The target surface covered by this minibinder was a largely nonpolar stretch of helix, with loops and a short strand at its edges. It belonged to a sulfotransferase from the Pooideae grasses.

Target sequence: SKMAGTETTSLQVPMAFKDADDGTIPVRPPTEYAAAVASLPTNPASKLKLRCYQGVWVLEDWVPGIIAMQRSFSTRPGDVVLASFPKCGTTWLKALIFATMARAAYPPASPAHPLRRLNPHDCVILLDRLFAVGREAVLERLPSPRLMCTHMPLSVLPPSISRGPDCKIVYICR

Starting binder: GDDDEDRLRVKVRISKGRLHMKLRQGDFELEISFPASPEEARALVDLLRRPAEDEDDIEMEVKED

Structure prediction before any mutation:
């Protein structure tokens, strides 16, 4: 019998982001988009340093990452993005997504389970901050499926994330 | 509005052969279900109970059939 053919695709095991980041990957310069940010509308009456980018008011420090994401992020088959507002139970949701996707290779009872040694934020990375600090190149080290998170509204996300065939999106909206 | 209606509430039901979860936060609701033995389901719930980084407002209620 040819039952051995049923495992031609080894289980694809999501890797905790922190395990892929060995510190050797170059960081994109923090000033790359400074002029673009300086050209954006601001609200002097706001206590927060906000800029209006593509119709969305966001913290100024996050704008370079949004631009970089729009320019350079590309999806792969099996990508999963948790899209949620901040302070929406994201830590627990990251843990749920990671544990669920990894359960064949890392049963929840496993002593080696990454969630027993790592914060869920280290397992499922926030793209917004990753791109803001210029460390997005680490994403190429992750095996598929990649598990990622964003707090950005859909209107500024690359269409490949929100409507592309390769990326599953879990959207938490109000 | 980020008061109680922004808190993530999770109801978990462990039955024979399946794990069911209902997640609710304000107007958002999500139901997920997948095959799992009671032992696997309990282990997953235990793993997800870790409050070490309890920066989130989450409530989890678990019921076994």
């Amino acid at each position: 019998s040819k039952m051995a053919g049923t495992e031609t695709t080894s289980l694809q095991v999501p890797m905790a982001f922190k395990d892929a980041d060995d510190g050797t990957i170059p960081v994109r310069p923090p000033t790359e988009y400074a002029a673009a940010v300086a050209s954006l509308p601001t609200n002097p009456a706001s206590k927060l340093k906000l800029r209006c980018y593509q119709g969305v008011w966001v913290l100024e420090d996050w704008v370079p990452g949004i631009i970089a994401m729009q320019r350079s992020f590309s999806t792969r088959p099996g990508d999963v993005v948790l899209a949620s507002f901040p302070k929406c139970g994201t830590t627990w949701l990251k843990a749920l997504i990671f544990a669920t996707m990894a359960r064949a290779a890392y049963p929840p009872a496993s002593p080696a389970h990454p969630l027993r040694r790592l914060n869920p934020h280290d397992c499922v990375i926030l793209l917004d901050r990753l791109f803001a600090v210029g460390r997005e190149a680490v994403l190429e080290r992750l095996p598929s499926p990649r598990l990622m998170c964003t707090h950005m509204p859909l209107s500024v996300l690359p269409p490949s994330i929100s409507r592309g065939p390769d990326c599953k999106i879990v959207y938490i909206c109000r | 509005g980020d008061d109680d209606e922004d808190r993530l509430r999770v109801k978990v039901r462990i039955s024979k052969g399946r794990l069911h979860m209902k997640l609710r936060q304000g107007d958002f609701e999500l139901e997920i279900s997948f095959p799992a033995s009671p032992e696997e389901a309990r282990a997953l719930v235990d793993l997800l109970r870790r409050p070490a980084e309890d920066e989130d407002d989450i409530e989890m209620e678990v019921k076994e059939d």

All structures and binding effects here were computed, and would need experiments to confirm them.

The target's W92, A95 and L96 lay in the middle of the site, with C88 and I172 toward one side and P108, H113, L115 and R116 toward the other. The binder met them with its strands and second helix. In the text, residues numbered above 65 are the target's, and the rest are the binder's. Each trial made its swaps on the template, the best design so far, and was compared with it.

## Trial 1: positions 8 and 50

The swaps were L8→Q and R50→K. On the first strand, L8 lay against W92 and L93, while R50, on the second helix, only grazed L115 and R116. The variant ranked lower.

Q8 hydrogen-bonded to the G89 backbone but left both nonpolar partners, K50 made no lasting contact, and L48 lost its backbone hydrogen bond to W92. The new polar bond probably did not repay these losses.

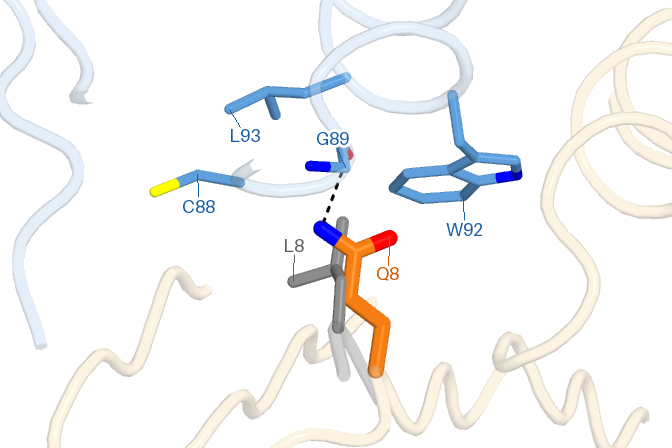
L8→Q near the target's G89, W92 and L93, with the old side chain gray, the new one orange and target residues blue. Only one of the repeated predictions is pictured each time, with dashes for its possible hydrogen bonds; the discussion ignores those that don't recur across predictions.

## Trial 2: positions 6, 27 and 56

Three acidic residues changed: D6→M, D27→T and D56→E. D6 brushed K87, C88 and R174, D27 brushed R174, and D56 had no regular partner. The predicted effect was neutral, and the template stayed.

M6 settled against R174, while T27 and E56 remained free of the target. These peripheral swaps seemed to matter little.

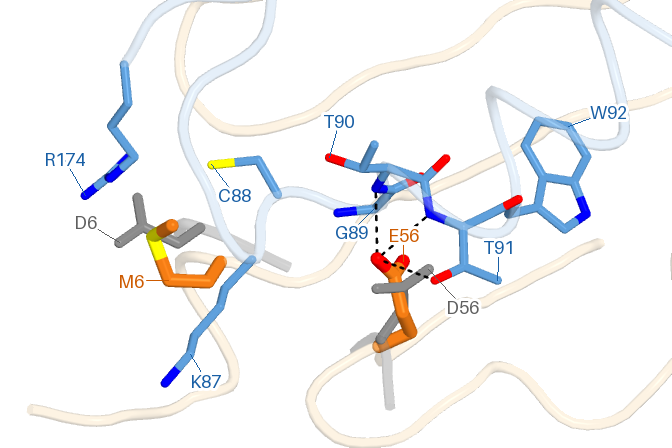
D56→E and D6→M with the target's K87 through W92 and R174.

## Trial 3: positions 28 and 48

F28→Y came with L48→E. F28, on the third strand, touched I172. L48, on the second helix, nestled among W92, A95 and L96 and made a backbone hydrogen bond to W92. The pair was predicted to destabilize the complex severely.

No reliable binding arrangement emerged. A carboxylate in that nonpolar patch would have to shed water without a compensating charge, making E48 the likelier cause.

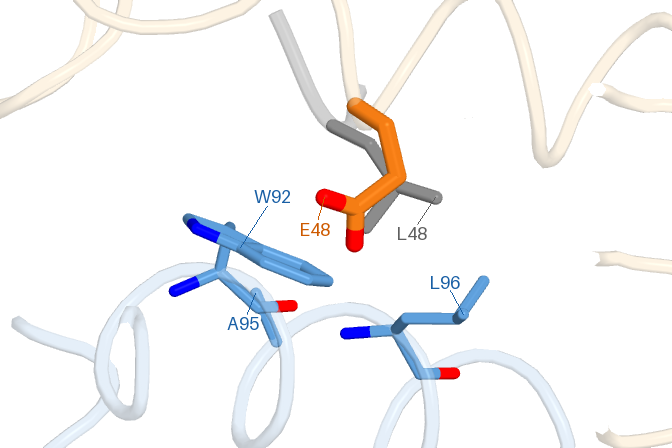
L48→E beside the target's W92, A95 and L96.

## Trial 4: positions 10, 48 and 55

This trial combined V10→I, L48→Y and E55→L. V10 touched W92, L48 occupied its central patch, and the loop residue E55 hydrogen-bonded to T91. The modelled interaction got weaker.

I10 still reached W92. Y48 gained a hydrogen bond to T100 but left A95, L55 let go of T91, and L47 slipped off L115. The ring may have been an awkward fit, though the swaps could not be separated.

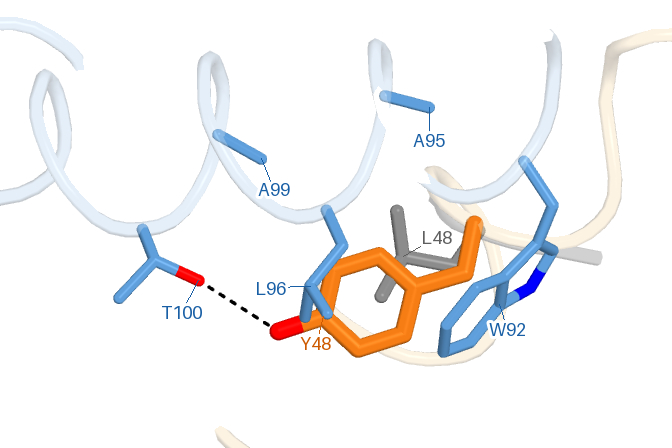
L48→Y among the target's W92, A95, L96, A99 and T100.

## Trial 5: positions 23, 47 and 55

Next came L23→K, L47→F and E55→R. L23 rested on W92 from the second strand, L47 sat among P108, H113, L115 and R116, and E55 bonded to T91. This design ranked far lower.

Its placement on the target was too uncertain to read contacts. A charge against W92 or crowding at position 47 could each have been responsible.

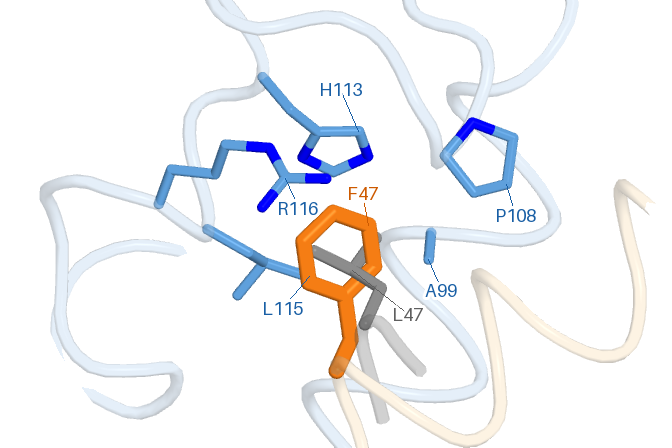
L47→F with the target's P108, H113, L115 and R116.

## Trial 6: positions 10, 53 and 55

V10→T, E53→R and E55→T altered a contact with W92, an unengaged helix position and the hydrogen bond to T91, respectively. The modelled interface deteriorated sharply.

T10 still touched W92, R53 found no partner, and T55 met T91 without the bond. A hydroxyl beside the tryptophan may have been costly, but such modest contact changes did not explain so large a drop.

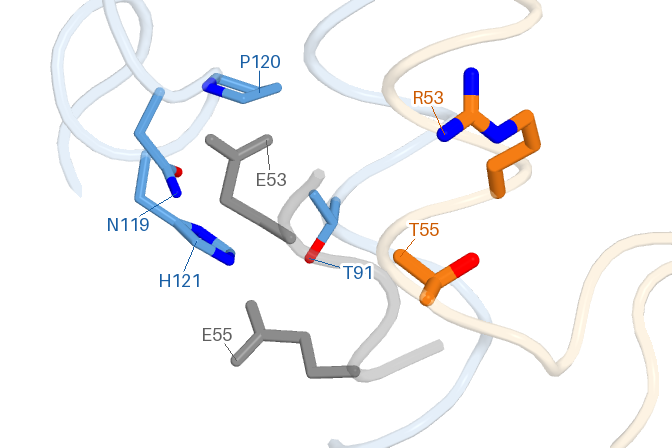
E55→T and E53→R with the target's T91, N119, P120 and H121.

## Trial 7: positions 21, 23 and 53

The swaps were M21→Y, L23→F and E53→I. M21 lay against L96, L23 against W92, and E53 had no stable contact. The predicted effect was strongly negative.

Both rings touched W92 and L96, and I53 reached W92, A95 and L115. However, the binder shifted, separating L8 from L93 and breaking the E55 bond to T91. The added nonpolar bulk may have cost it its fit.

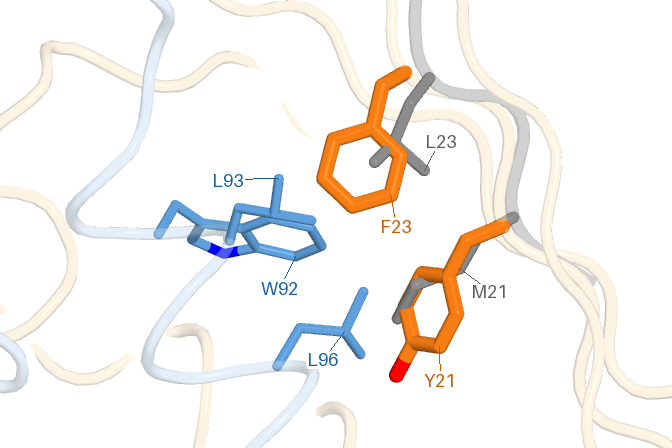
L23→F and M21→Y with the target's W92, L93 and L96.

## Trial 8: positions 10 and 25

V10→H was paired with Q25→G. V10 leaned on W92, and Q25, on the second strand, hydrogen-bonded to the C88 backbone. The modelled interaction became much weaker.

H10 stayed with W92, but G25 lost C88 and the binder moved, giving up the L48 hydrogen bond and the M60 contact with W92. Removing a polar anchor and placing histidine by the tryptophan were both plausible causes.

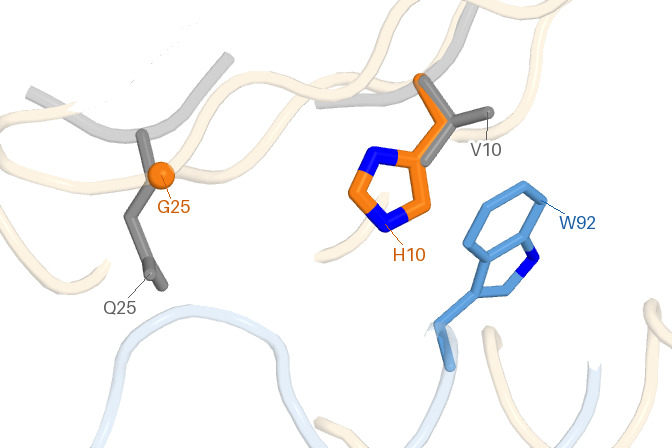
Q25→G and V10→H with the target's W92, the earlier binder overlaid on the variant's pose.

## Trial 9: positions 32, 47 and 53

Here the swaps were I32→G, L47→R and E53→L. I32 met L96 from the third strand, L47 filled the niche between P108 and R116, and E53 was unengaged. The ranking fell steeply.

The model offered no dependable pose. Glycine removed a nonpolar side chain and could have loosened the strand, while arginine may have been repelled by R116.

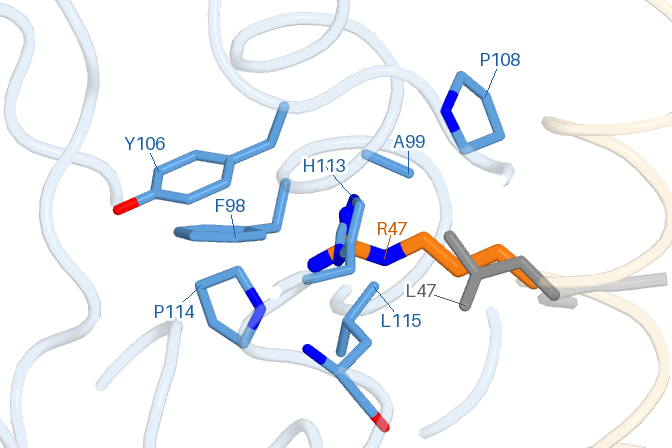
L47→R with the target's P108, H113 and L115, the variant overlaid on the earlier pose.

## Trial 10: positions 32 and 48

I32→V and L48→K changed two residues that touched L96, with L48 also meeting W92 and A95. Together they were predicted to destabilize the complex greatly.

The binder could not be placed with confidence. Valine was a mild trim, so suspicion fell on lysine: like glutamate earlier, it put a charge into a nonpolar patch.

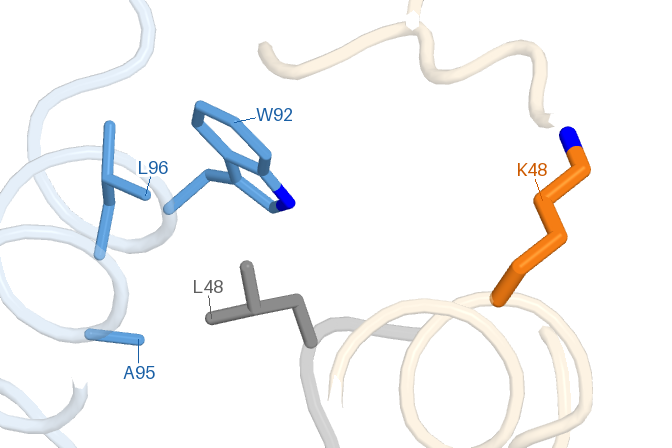
L48→K with the target's W92, A95 and L96, the variant overlaid on the earlier pose.

## Trial 11: positions 8, 28 and 48

This variant carried L8→F, F28→T and L48→F. L8 had touched W92 and L93, F28 had covered I172, and L48 had met W92, A95 and L96. The predicted effect was negative.

Both new rings kept those partners, although the backbone bond at position 48 disappeared and I58 and M60 left W92. T28 traded I172 for a hydrogen bond to the C173 backbone. The rings may have displaced other residues from the tryptophan.

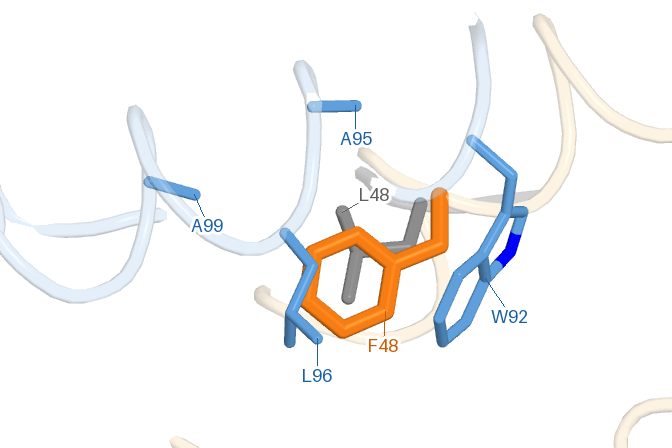
L48→F with the target's W92, A95, L96 and A99.

## Trial 12: positions 6, 8 and 27

D6→R, L8→M and D27→S were made together. Both aspartates lay loosely near R174, and L8 touched W92 and L93. The design ranked higher and became the template.

M8 kept both partners, perhaps fitting more easily because methionine is flexible, and S27 grazed C173. Yet R6 sat near the like charge of R174, and E55 lost its bond to T91. The contacts left the gain unexplained.

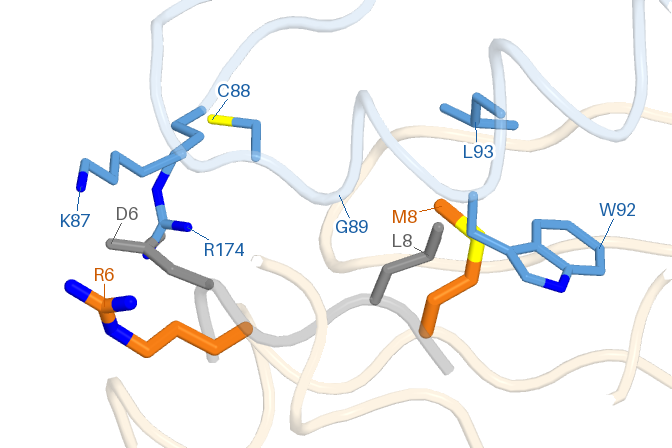
L8→M and D6→R with the target's C88, W92, L93 and R174.

## Trial 13: positions 44, 47 and 48

Three leucines on the second helix shrank through L44→A, L47→V and L48→A. Between them they had covered P108, the niche beside it and the patch around W92. The modelled interface deteriorated drastically.

No trustworthy pose remained. The shorter side chains probably stripped away much of the helix's nonpolar contact surface.

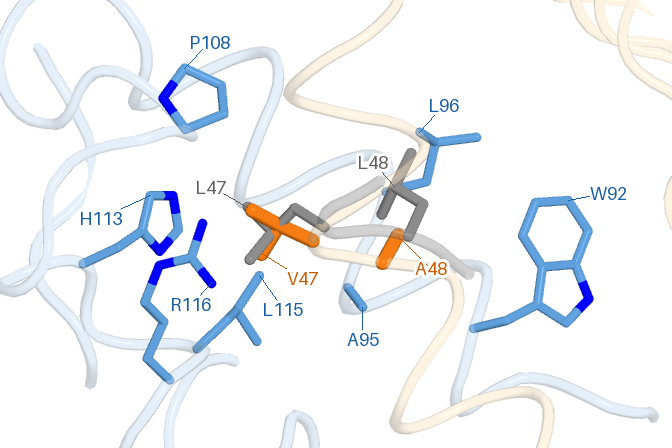
L47→V and L48→A with the target's W92, L96, P108 and L115.

## Trial 14: positions 29 and 44

E29→R accompanied L44→F. E29, on the third strand, made no sustained contact, and L44 reached only P108. These swaps were predicted to stabilize the complex, and both entered the template.

F44 spanned L96, A99, T100 and P108, and P51 gained contacts with A95 and P120. R29 stayed clear of the target, so the ring filling spare room was the likelier explanation, although it was not tested alone.

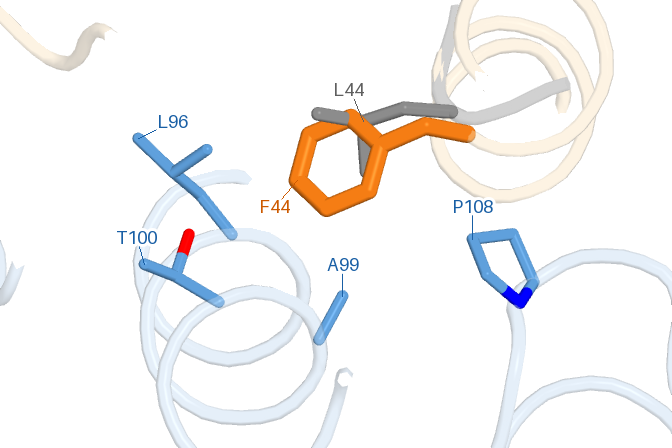
L44→F among the target's L96, A99, T100 and P108.

## Trial 15: positions 29, 44 and 47

The swaps were R29→N, F44→R and L47→I. R29 was unengaged, F44 stretched from L96 to P108, and L47 touched P108, H113 and R116. The modelled interaction weakened greatly.

N29 remained free and I47 kept the same partners. R44 abandoned L96, A99 and T100 and approached the positive R103, which F34 no longer touched. Lost packing and charge repulsion probably outweighed a new salt bridge from D46 to R116.

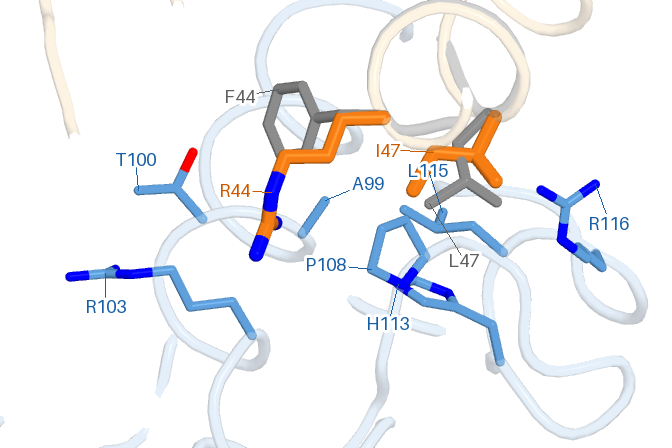
L47→I and F44→R with the target's A99, R103, P108 and R116.

## Trial 16: positions 47 and 48

L47→K and L48→I replaced neighboring leucines, the first touching P108, H113 and R116, the second W92, A95 and L96. The variant ranked well below the template.

K47 brought its positive charge close to R116, and I48 lost A95. Repulsion may have contributed, as may isoleucine's branching near the backbone, which changes its reach and suits a helix less well.

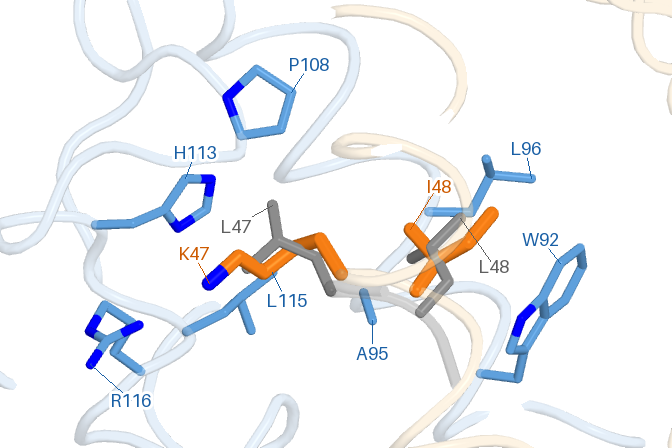
L47→K and L48→I with the target's W92, A95, L96 and R116.

## Trial 17: positions 26, 28 and 60

This trial introduced G26→E, F28→Y and M60→V. The loop residue G26 had no partner, F28 lay against V170 and I172, and M60 reached W92 from the fourth strand. The modelled interface deteriorated.

E26 formed a salt bridge with R174, but Y28 lost V170, V60 fell short of W92, and the L48 backbone bond broke. An ion pair at the edge apparently could not offset those losses.

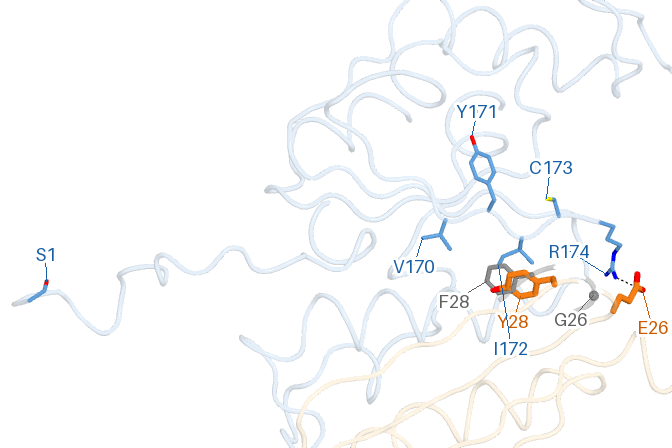
F28→Y and G26→E with the target's V170, I172 and R174.

## Trial 18: positions 48, 51 and 57

The swaps were L48→M, P51→E and D57→N. L48 met W92, A95 and L96, P51 touched W92, A95 and P120 from the same helix, and D57 was unengaged. The modelled interaction got stronger, and the variant became the template.

M48 kept leucine's partners and backbone bond, E51 lay against A95 and L115, and N57 stayed free. R50 gained hydrogen bonds to the L115 and R116 backbone, and F34 reached T100, although A43 left P108 and A109. Removing proline may have relaxed the helix, and methionine may have adapted well to the patch, but neither swap was isolated.

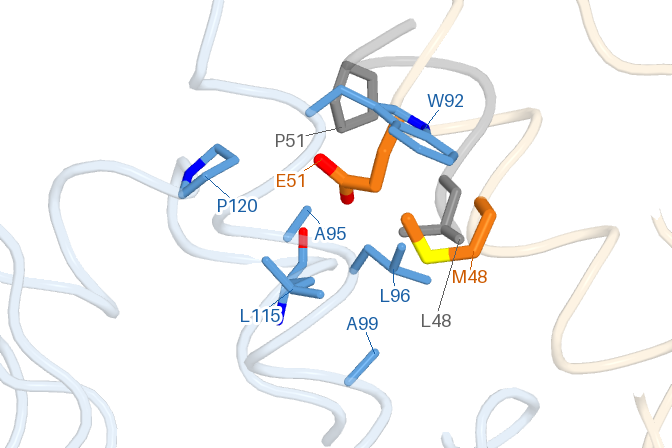
L48→M and P51→E with the target's W92, A95, L96, L115 and P120.

## The resulting design and its interface

The design from trial 18 was the best overall, ranking far above the start with a confidently predicted interface. It carried D6→R, L8→M, D27→S, E29→R, L44→F, L48→M, P51→E and D57→N.

Final binder: GDDDERRMRVKVRISKGRLHMKLRQGSFRLEISFPASPEEARAFVDLMRREAEDEDNIEMEVKED

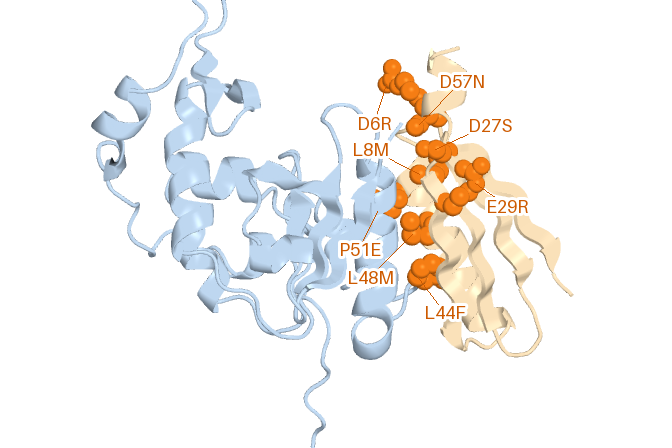
The final complex, with the target pale blue, the binder pale orange and the side chains that differ from the start as orange spheres.

The predictions favored a close-fitting nonpolar cover over the target's W92 and L96, supplied from the binder's strands by V10, M21, L23, I32, I58 and M60. On the helix, they favored phenylalanine at 44, leucine at 47, and methionine or leucine at 48. Every variant that replaced L47 ranked far lower, though always with other swaps alongside.

Around this center, the preferred design kept F28 against V170 and I172, and F34 against T100 and R103. Q25, S27 and R50 added hydrogen bonds to the target's backbone.

The predictions argued against charges at 44, 47 or 48, against shrinking those side chains together, and against rings at 8, 21, 23 or 48. They generally favored keeping the nonpolar fit around W92 over trading it for a hydrogen bond or salt bridge at the rim.